Refining a nanobody against a Salinibacter acetyltransferase

The target was a GCN5-related N-acetyltransferase from Salinibacter, possibly just one domain of it. Its binding site combined helical surfaces with loop residues. All structures and outcomes here are computed predictions, untested by experiment.

Target sequence: MTRQELNDEIEHLAKEVLPERAQQENYPVHFDHCFLRIAYDATVGGKWDESIDRPFKDNASTDQLETAKQRLEQMVEDPDLCHRLNEKSLEYR

Starting nanobody: QVQLQESGGGLVQPGGSLRLSCAASGTTSRINDMGWYRQAPGKERELVASIEIRNLTYYAESVEGRFTISRDNVKNTLYLQMNSLKPEDTAMYYCRDGRSSSWGQGTQVTVSS

Backbone model:
């Protein structure tokens, strides 16, 4: 997939899919930027903007974008994973 | 059922300050992620600031350093302290509860000389 296609899918998952799921299931967060923080931190294994310049969409590698997309997709299907990843994200901060 | 009531808007000169309040009722939940949005005429509603569990905060780049979000869990009230206001901050400001997806009715902020 191209960088643009990956970023479009990431935006769709964070702005549309996950917030809608979070109204129906028990998720730890409900805003798009929160889901992005969780996915980005999980991708780098730390506070993401300490290793990648803002914005992530422009400065992450294509492999990192693919991993971030995969984490968002996994969180759609697994609210408990979202809880665990959020706890680790908060620990980095 | 969460109900949200915003207050604290008004007319202020550039460089001035306002403090918005959002009183939440109908919930005893301890875990809150809440946010402030704004909508200027002819524009889409945009996120201005949010606060989540363990008080992690987020600010839109256009307001960072000037606005401060906070909450009082005893009063179930969310605040937005707005300093160094600019005409570009003129908008209807809305409180949102993330969990219930509830919105308040909004409070108008107008920055004009």
């Amino acid at each position: 997939m191209t960088r643009q296609e990956l970023n479009d899918e990431i935006e769709h998952l964070a702005k549309e899919v996950l917030p809608e799921r979070a109204q129906q299931e028990n998720y730890p967060v409900h805003f798009d930027h929160c889901f992005l923080r969780i996915a980005y931190d999980a991708t780098v294994g730390g506070k993401w903007d300490e290793s990648i310049d803002r914005p992530f969409k422009d400065n992450a590698s294509t492999d990192q974008l693919e991993t971030a997309k995969q984490r968002l997709e996994q969180m759609v299907e697994d609210p408990d994973l979202c809880h665990r990843l959020n706890e680790k994200s908060l620990e980095y901060r | 059922q969460v109900q949200l009531q915003e207050s604290g808007g008004g007319l202020v000169q550039p460089g001035g300050s306002l403090r918005l309040s959002c009183a939440a009722s109908g919930t005893t939940s301890r875990i809150n992620d809440m946010g402030w949005y704004r909508q200027a005429p002819g524009k889409e509603r945009e996120l201005v600031a949010s606060i989540e569990i363990r008080n992690l905060t987020y600010y839109a780049e256009s307001v960072e350093g000037r606005f401060t979000i906070s909450r009082d869990n005893v009063k179930n009230t969310l605040y937005l302290q707005m300093n160094s206001l600019k005409p570009e901050d003129t908008a209807m400001y809305y409180c949102r509860d993330g969990r219930s997806s509830s919105w308040g009715q909004g409070t108008q902020v107008t920055v004009s000389s």

Numbering runs sequentially along each chain, without an antibody scheme. The site included the target's loop residues V29, H30, F31 and R93 and its helical residues Q23, H33, R37 and L90. The binder met them with all three complementarity-determining regions (CDRs) and with framework residues Y37 and L47. Each trial applied swaps to the baseline, the best design so far.

Trial 1 was D33Y+R99K. The binder's D33, in CDR1, lay against target V29, H30 and F31 and hydrogen-bonded to both the backbone and side chain of H30, which R99 in CDR3 also touched. When the pair was modeled, the complex was greatly destabilized. No reliable pose emerged. Tyrosine may have been too bulky to replace a short hydrogen-bond acceptor, though this trial could not separate the swaps.

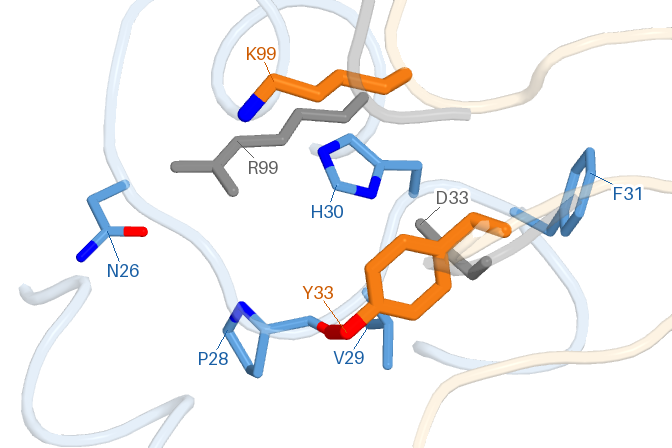
D33Y+R99K near target V29, H30 and F31, with old side chains gray, new ones orange and target residues blue. Here and below, any dashes link polar atoms that lie close in one sampled model; the description keeps to bonds found in a majority of the models.

Trial 2 was R99K+S101R, both in CDR3. R99 rested on target H30, while S101 touched and hydrogen-bonded to target Q23. The binder with these swaps was predicted to outbind the baseline, and replaced it. K99 still met H30, and R101 kept both interactions with Q23. Arginine's longer reach may have suited that helix, but the similar contacts left the gain unexplained.

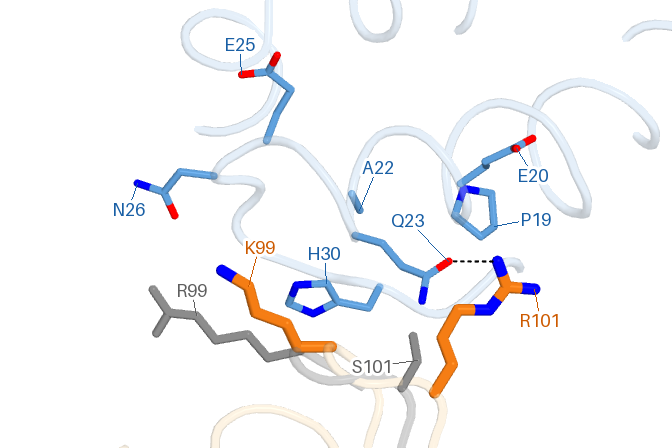
R99K+S101R near target Q23 and H30.

Trial 3 was D33M+S50K. D33 gripped the target's H30 loop, and S50 in CDR2 hydrogen-bonded to target H33. After these swaps, the modeled binder held on far more loosely than the baseline. Its placement became uncertain. Methionine lacks aspartate's acceptor oxygens and lysine needs much more room than serine, so either could have been responsible.

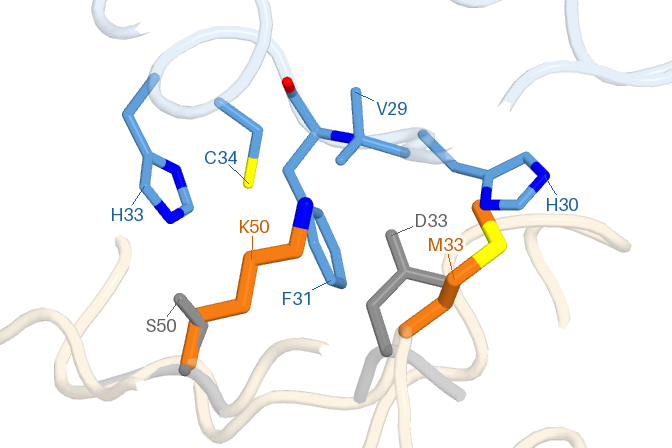
D33M+S50K, overlaid on the earlier design's pose, near target H30, F31 and H33.

Trial 4 was E52Y, replacing a CDR2 glutamate that formed a salt bridge with target R37. Predicted affinity stood far below that of the baseline. The model found no convincing pose, probably because a neutral ring could not supply the charge that complemented R37.

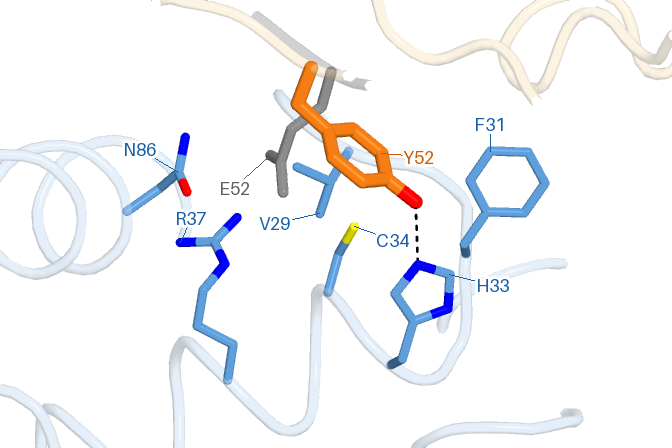
E52Y near target C34 and R37.

Trial 5 was S50Y, at the serine bonded to target H33. The forecast was a severe impairment, with no dependable binding geometry. Tyrosine also has a hydroxyl, but carries it beyond a large ring that likely did not fit here.

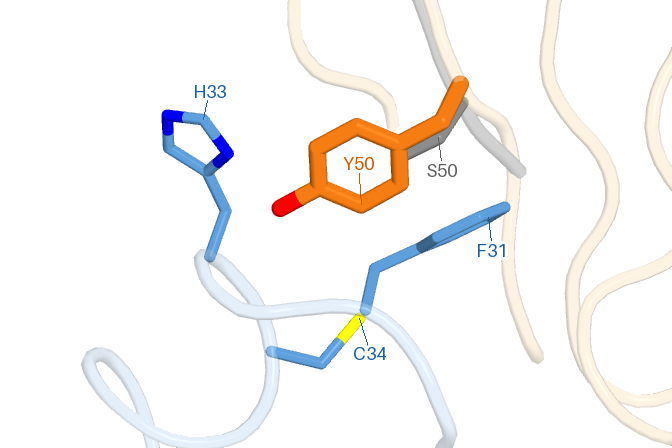
S50Y near target F31, H33 and C34.

Trial 6 was G98N, at a CDR3 glycine that only grazed target H30 and F31. When it was modeled, the complex was strongly destabilized and lacked a well-defined arrangement. Such light contact did not explain the loss. There may have been no room for a side chain, or the loop may have needed a backbone shape that glycine adopts easily.

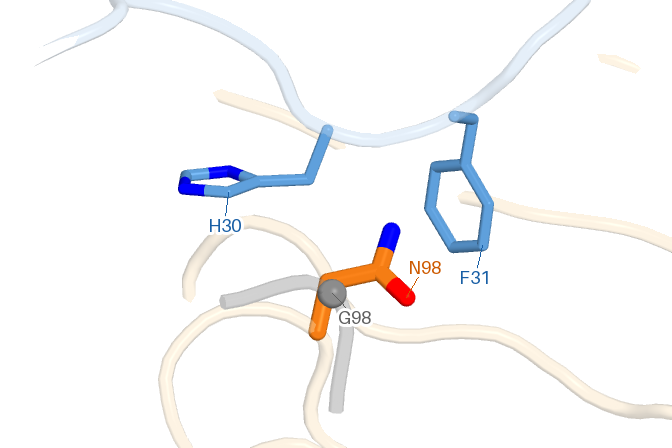
G98N near target H30 and F31.

Trial 7 was D33N+S100L. D33 bonded to target H30, while S100 in CDR3 just brushed target Q23. This binder was predicted to underperform the baseline by a wide margin. N33 retained V29, F31 and the H30 backbone bond, but lost its hold on the H30 side chain. L100 remained marginal, and the binder's I53 gained contact with target L90. A neutral amide may be a poorer partner for histidine than a carboxylate, although S100L could also have contributed.

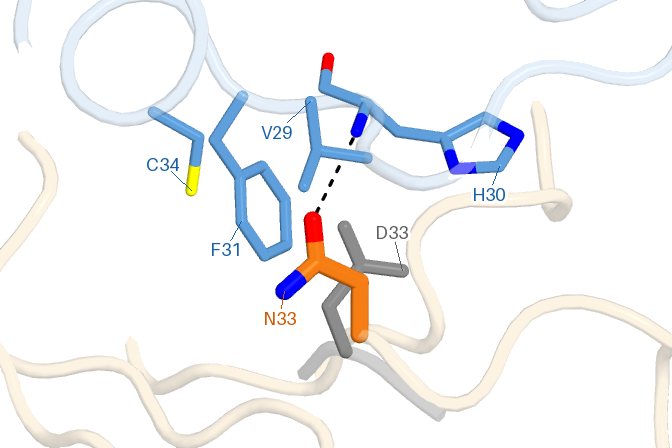
D33N near target V29, H30 and F31.

Trial 8 was E52L+S100L, changing the partner of target R37 and the serine at the edge of target Q23. Afterward, the binder was expected to hold on much more loosely than the baseline. No trustworthy pose was found. Leucine cannot form a salt bridge, which fits the E52Y result, but the second swap prevented a firm assignment.

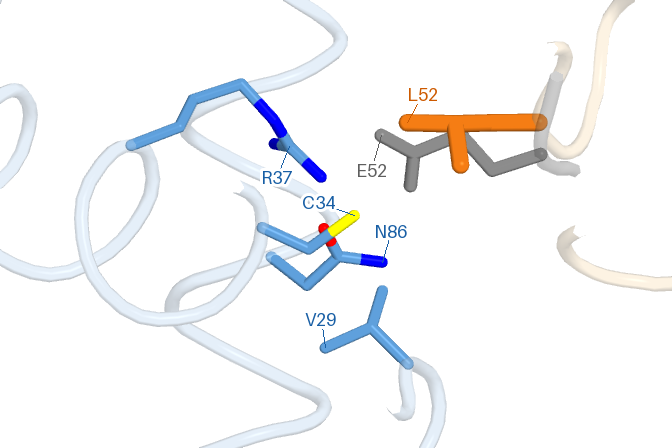
E52L near target C34 and R37.

Trial 9 was S50W, again at the serine bonded to target H33. Computed affinity fell well below the baseline's, and the binder had no settled position. As with tyrosine, a large ring probably crowded the space beside target F31 and H33.

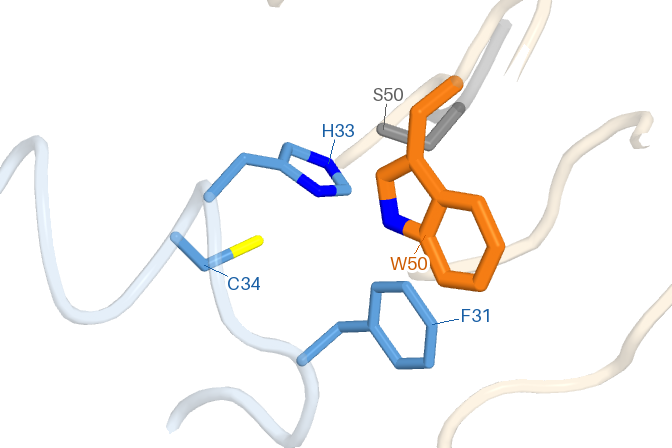
S50W near target F31, H33 and C34.

Trial 10 was D33F+G98Y. D33 hydrogen-bonded to target H30, and G98 lay lightly against H30 and F31. The probable effect was a major impairment, and the model could not place the binder reliably. Two added rings may have overfilled this region, and phenylalanine could not reproduce aspartate's bonds.

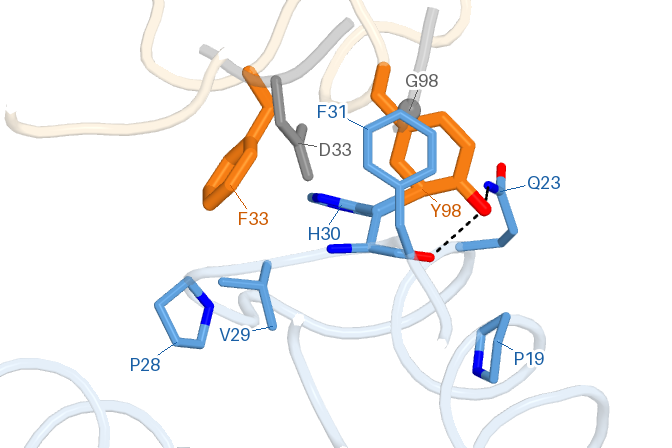
D33F+G98Y near target V29, H30 and F31.

Trial 11 was N55G, at a CDR2 residue with no lasting target contact. When it was modeled, the complex was stabilized, and this design became the baseline, carrying N55G+R99K+S101R. G55 also stayed clear of the target, but the binder's E52 gained contact with target C34. Glycine may have eased a turn in CDR2 and let its neighbors seat better.

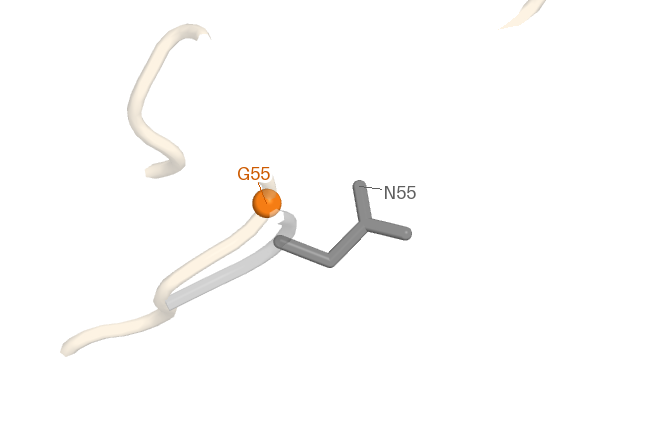
N55G, with no target residue close enough to be drawn.

Trial 12 was K99R, restoring the original residue where lysine lay against target H30. This binder was predicted to roughly match the baseline, so K99 stayed. Arginine made the same contact, suggesting that either long side chain served and that S101R had supplied the gain in trial 2.

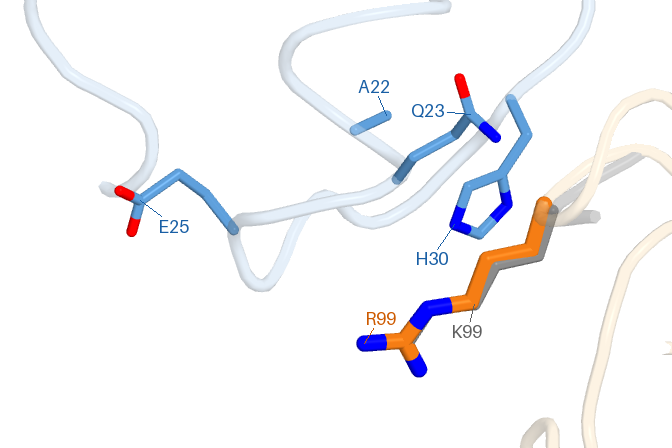
K99R near target H30.

Trial 13 was E52Y on the newer baseline, where E52 touched target C34 as well as pairing with R37. After the swap, the predicted hold was far looser than the baseline's. Again no credible pose emerged, so the changed CDR2 apparently still depended on its glutamate.

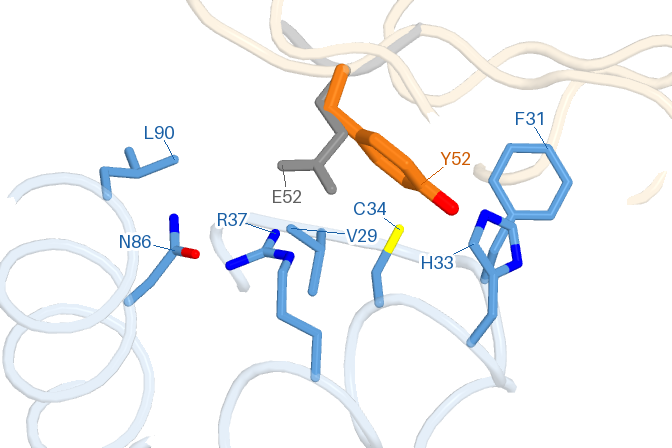
E52Y, overlaid on the earlier design's pose, near target C34 and R37.

Trial 14 was E52D+R101G. E52 engaged target C34 and R37, while R101 by now lay along target P19 and Q23. Expected affinity stood far below that of the baseline. D52 scarcely reached R37, and G101 only skimmed Q23. The binder's S50 gained contact with F31, but L56 lost L90, R96 lost F31, and S100 lost its backbone hydrogen bond to Q23. Aspartate kept the charge yet seemed too short, and glycine removed a contact surface, so both shortenings may have mattered.

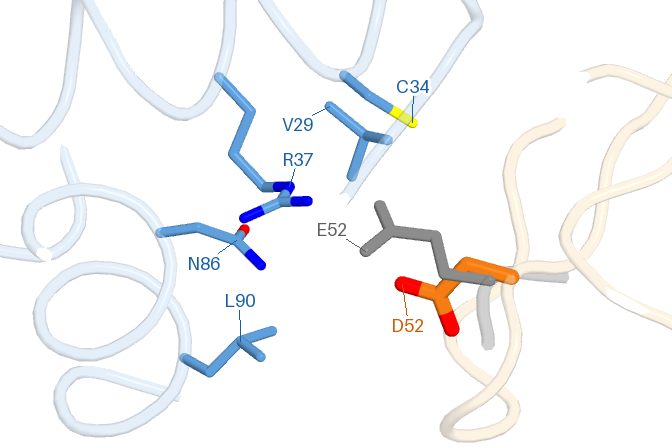
E52D near target C34 and R37.

Trial 15 was R101I, at the arginine spanning target P19 and Q23. The model indicated a probable impairment. I101 kept Q23 but missed P19, and the binder's Y37 lost contact with target F31. A shorter, branched side chain seemed unable to cover as much of the helix.

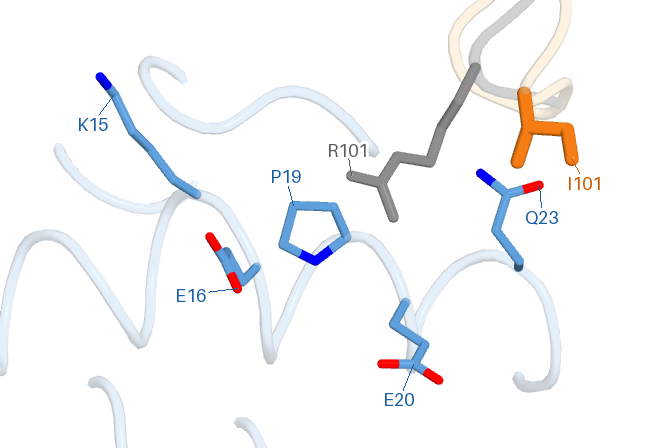
R101I near target P19 and Q23.

Trial 16 was Y58F, at a CDR2 tyrosine resting against target H33. When it was modeled, the complex was essentially unaffected, and the baseline kept Y58. Phenylalanine preserved the contact, suggesting that the hydroxyl added little to what the ring provided.

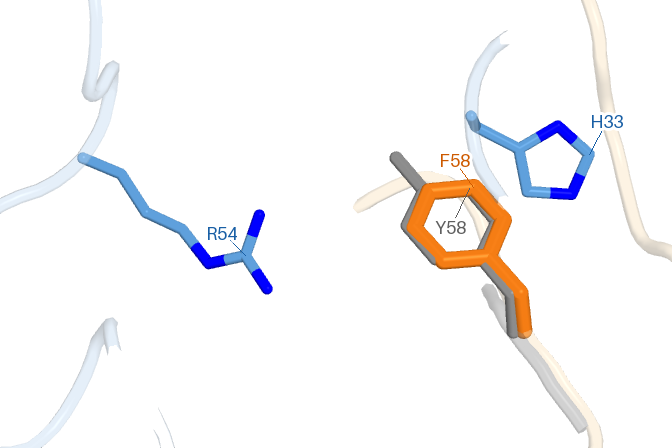
Y58F near target H33.

Trial 17 was I53R+K99L. I53 in CDR2 made only glancing contact with target P28, and K99 lay against target H30. The binder with both swaps was predicted to outbind the baseline, and took its place. R53 had no persistent target contact, while L99 still met H30. Leucine may have offered the histidine ring a better nonpolar surface, and arginine may have suited an exposed position, but neither swap was tested alone.

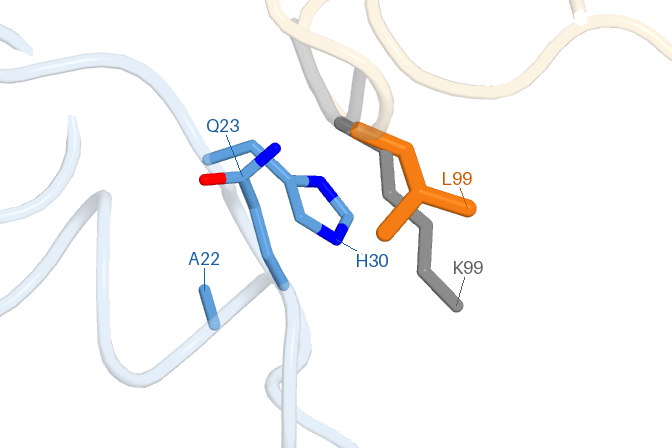
K99L near target H30.

This last design was the best overall, differing from the start by I53R+N55G+R99L+S101R. It was predicted to bind far better than the starting nanobody, with a confidently modeled interface in which the binder's R54 also formed a salt bridge with target E87.

Final nanobody: QVQLQESGGGLVQPGGSLRLSCAASGTTSRINDMGWYRQAPGKERELVASIERRGLTYYAESVEGRFTISRDNVKNTLYLQMNSLKPEDTAMYYCRDGLSRSWGQGTQVTVSS

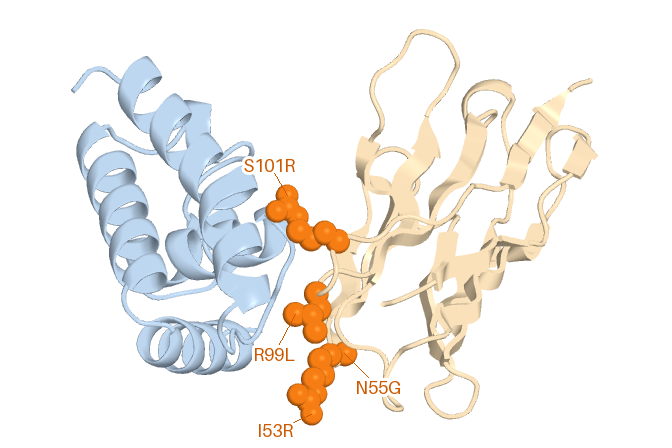
The whole final complex, target pale blue and binder pale orange, with side chains changed from the start as orange spheres.

Against this target, the predictions favor a binder that keeps D33 bonded to target H30, a small hydroxyl at S50 for target H33, and the charge and reach of E52 for target R37. The case for D33 rests on paired swaps only. They also favor a long arginine at 101 along target P19 and Q23, and glycine at 55 and 98. Binder position 58 accepted either tyrosine or phenylalanine, and 99 did not appear to need a charge, with leucine there accompanying R53 in the best design. The binder's Y37, L47, R54, L56 and R96 supplied further contacts but were never varied. The models argue against bulky residues at 33 and 50, a side chain at 98, and neutralizing 52 or shortening 52 or 101.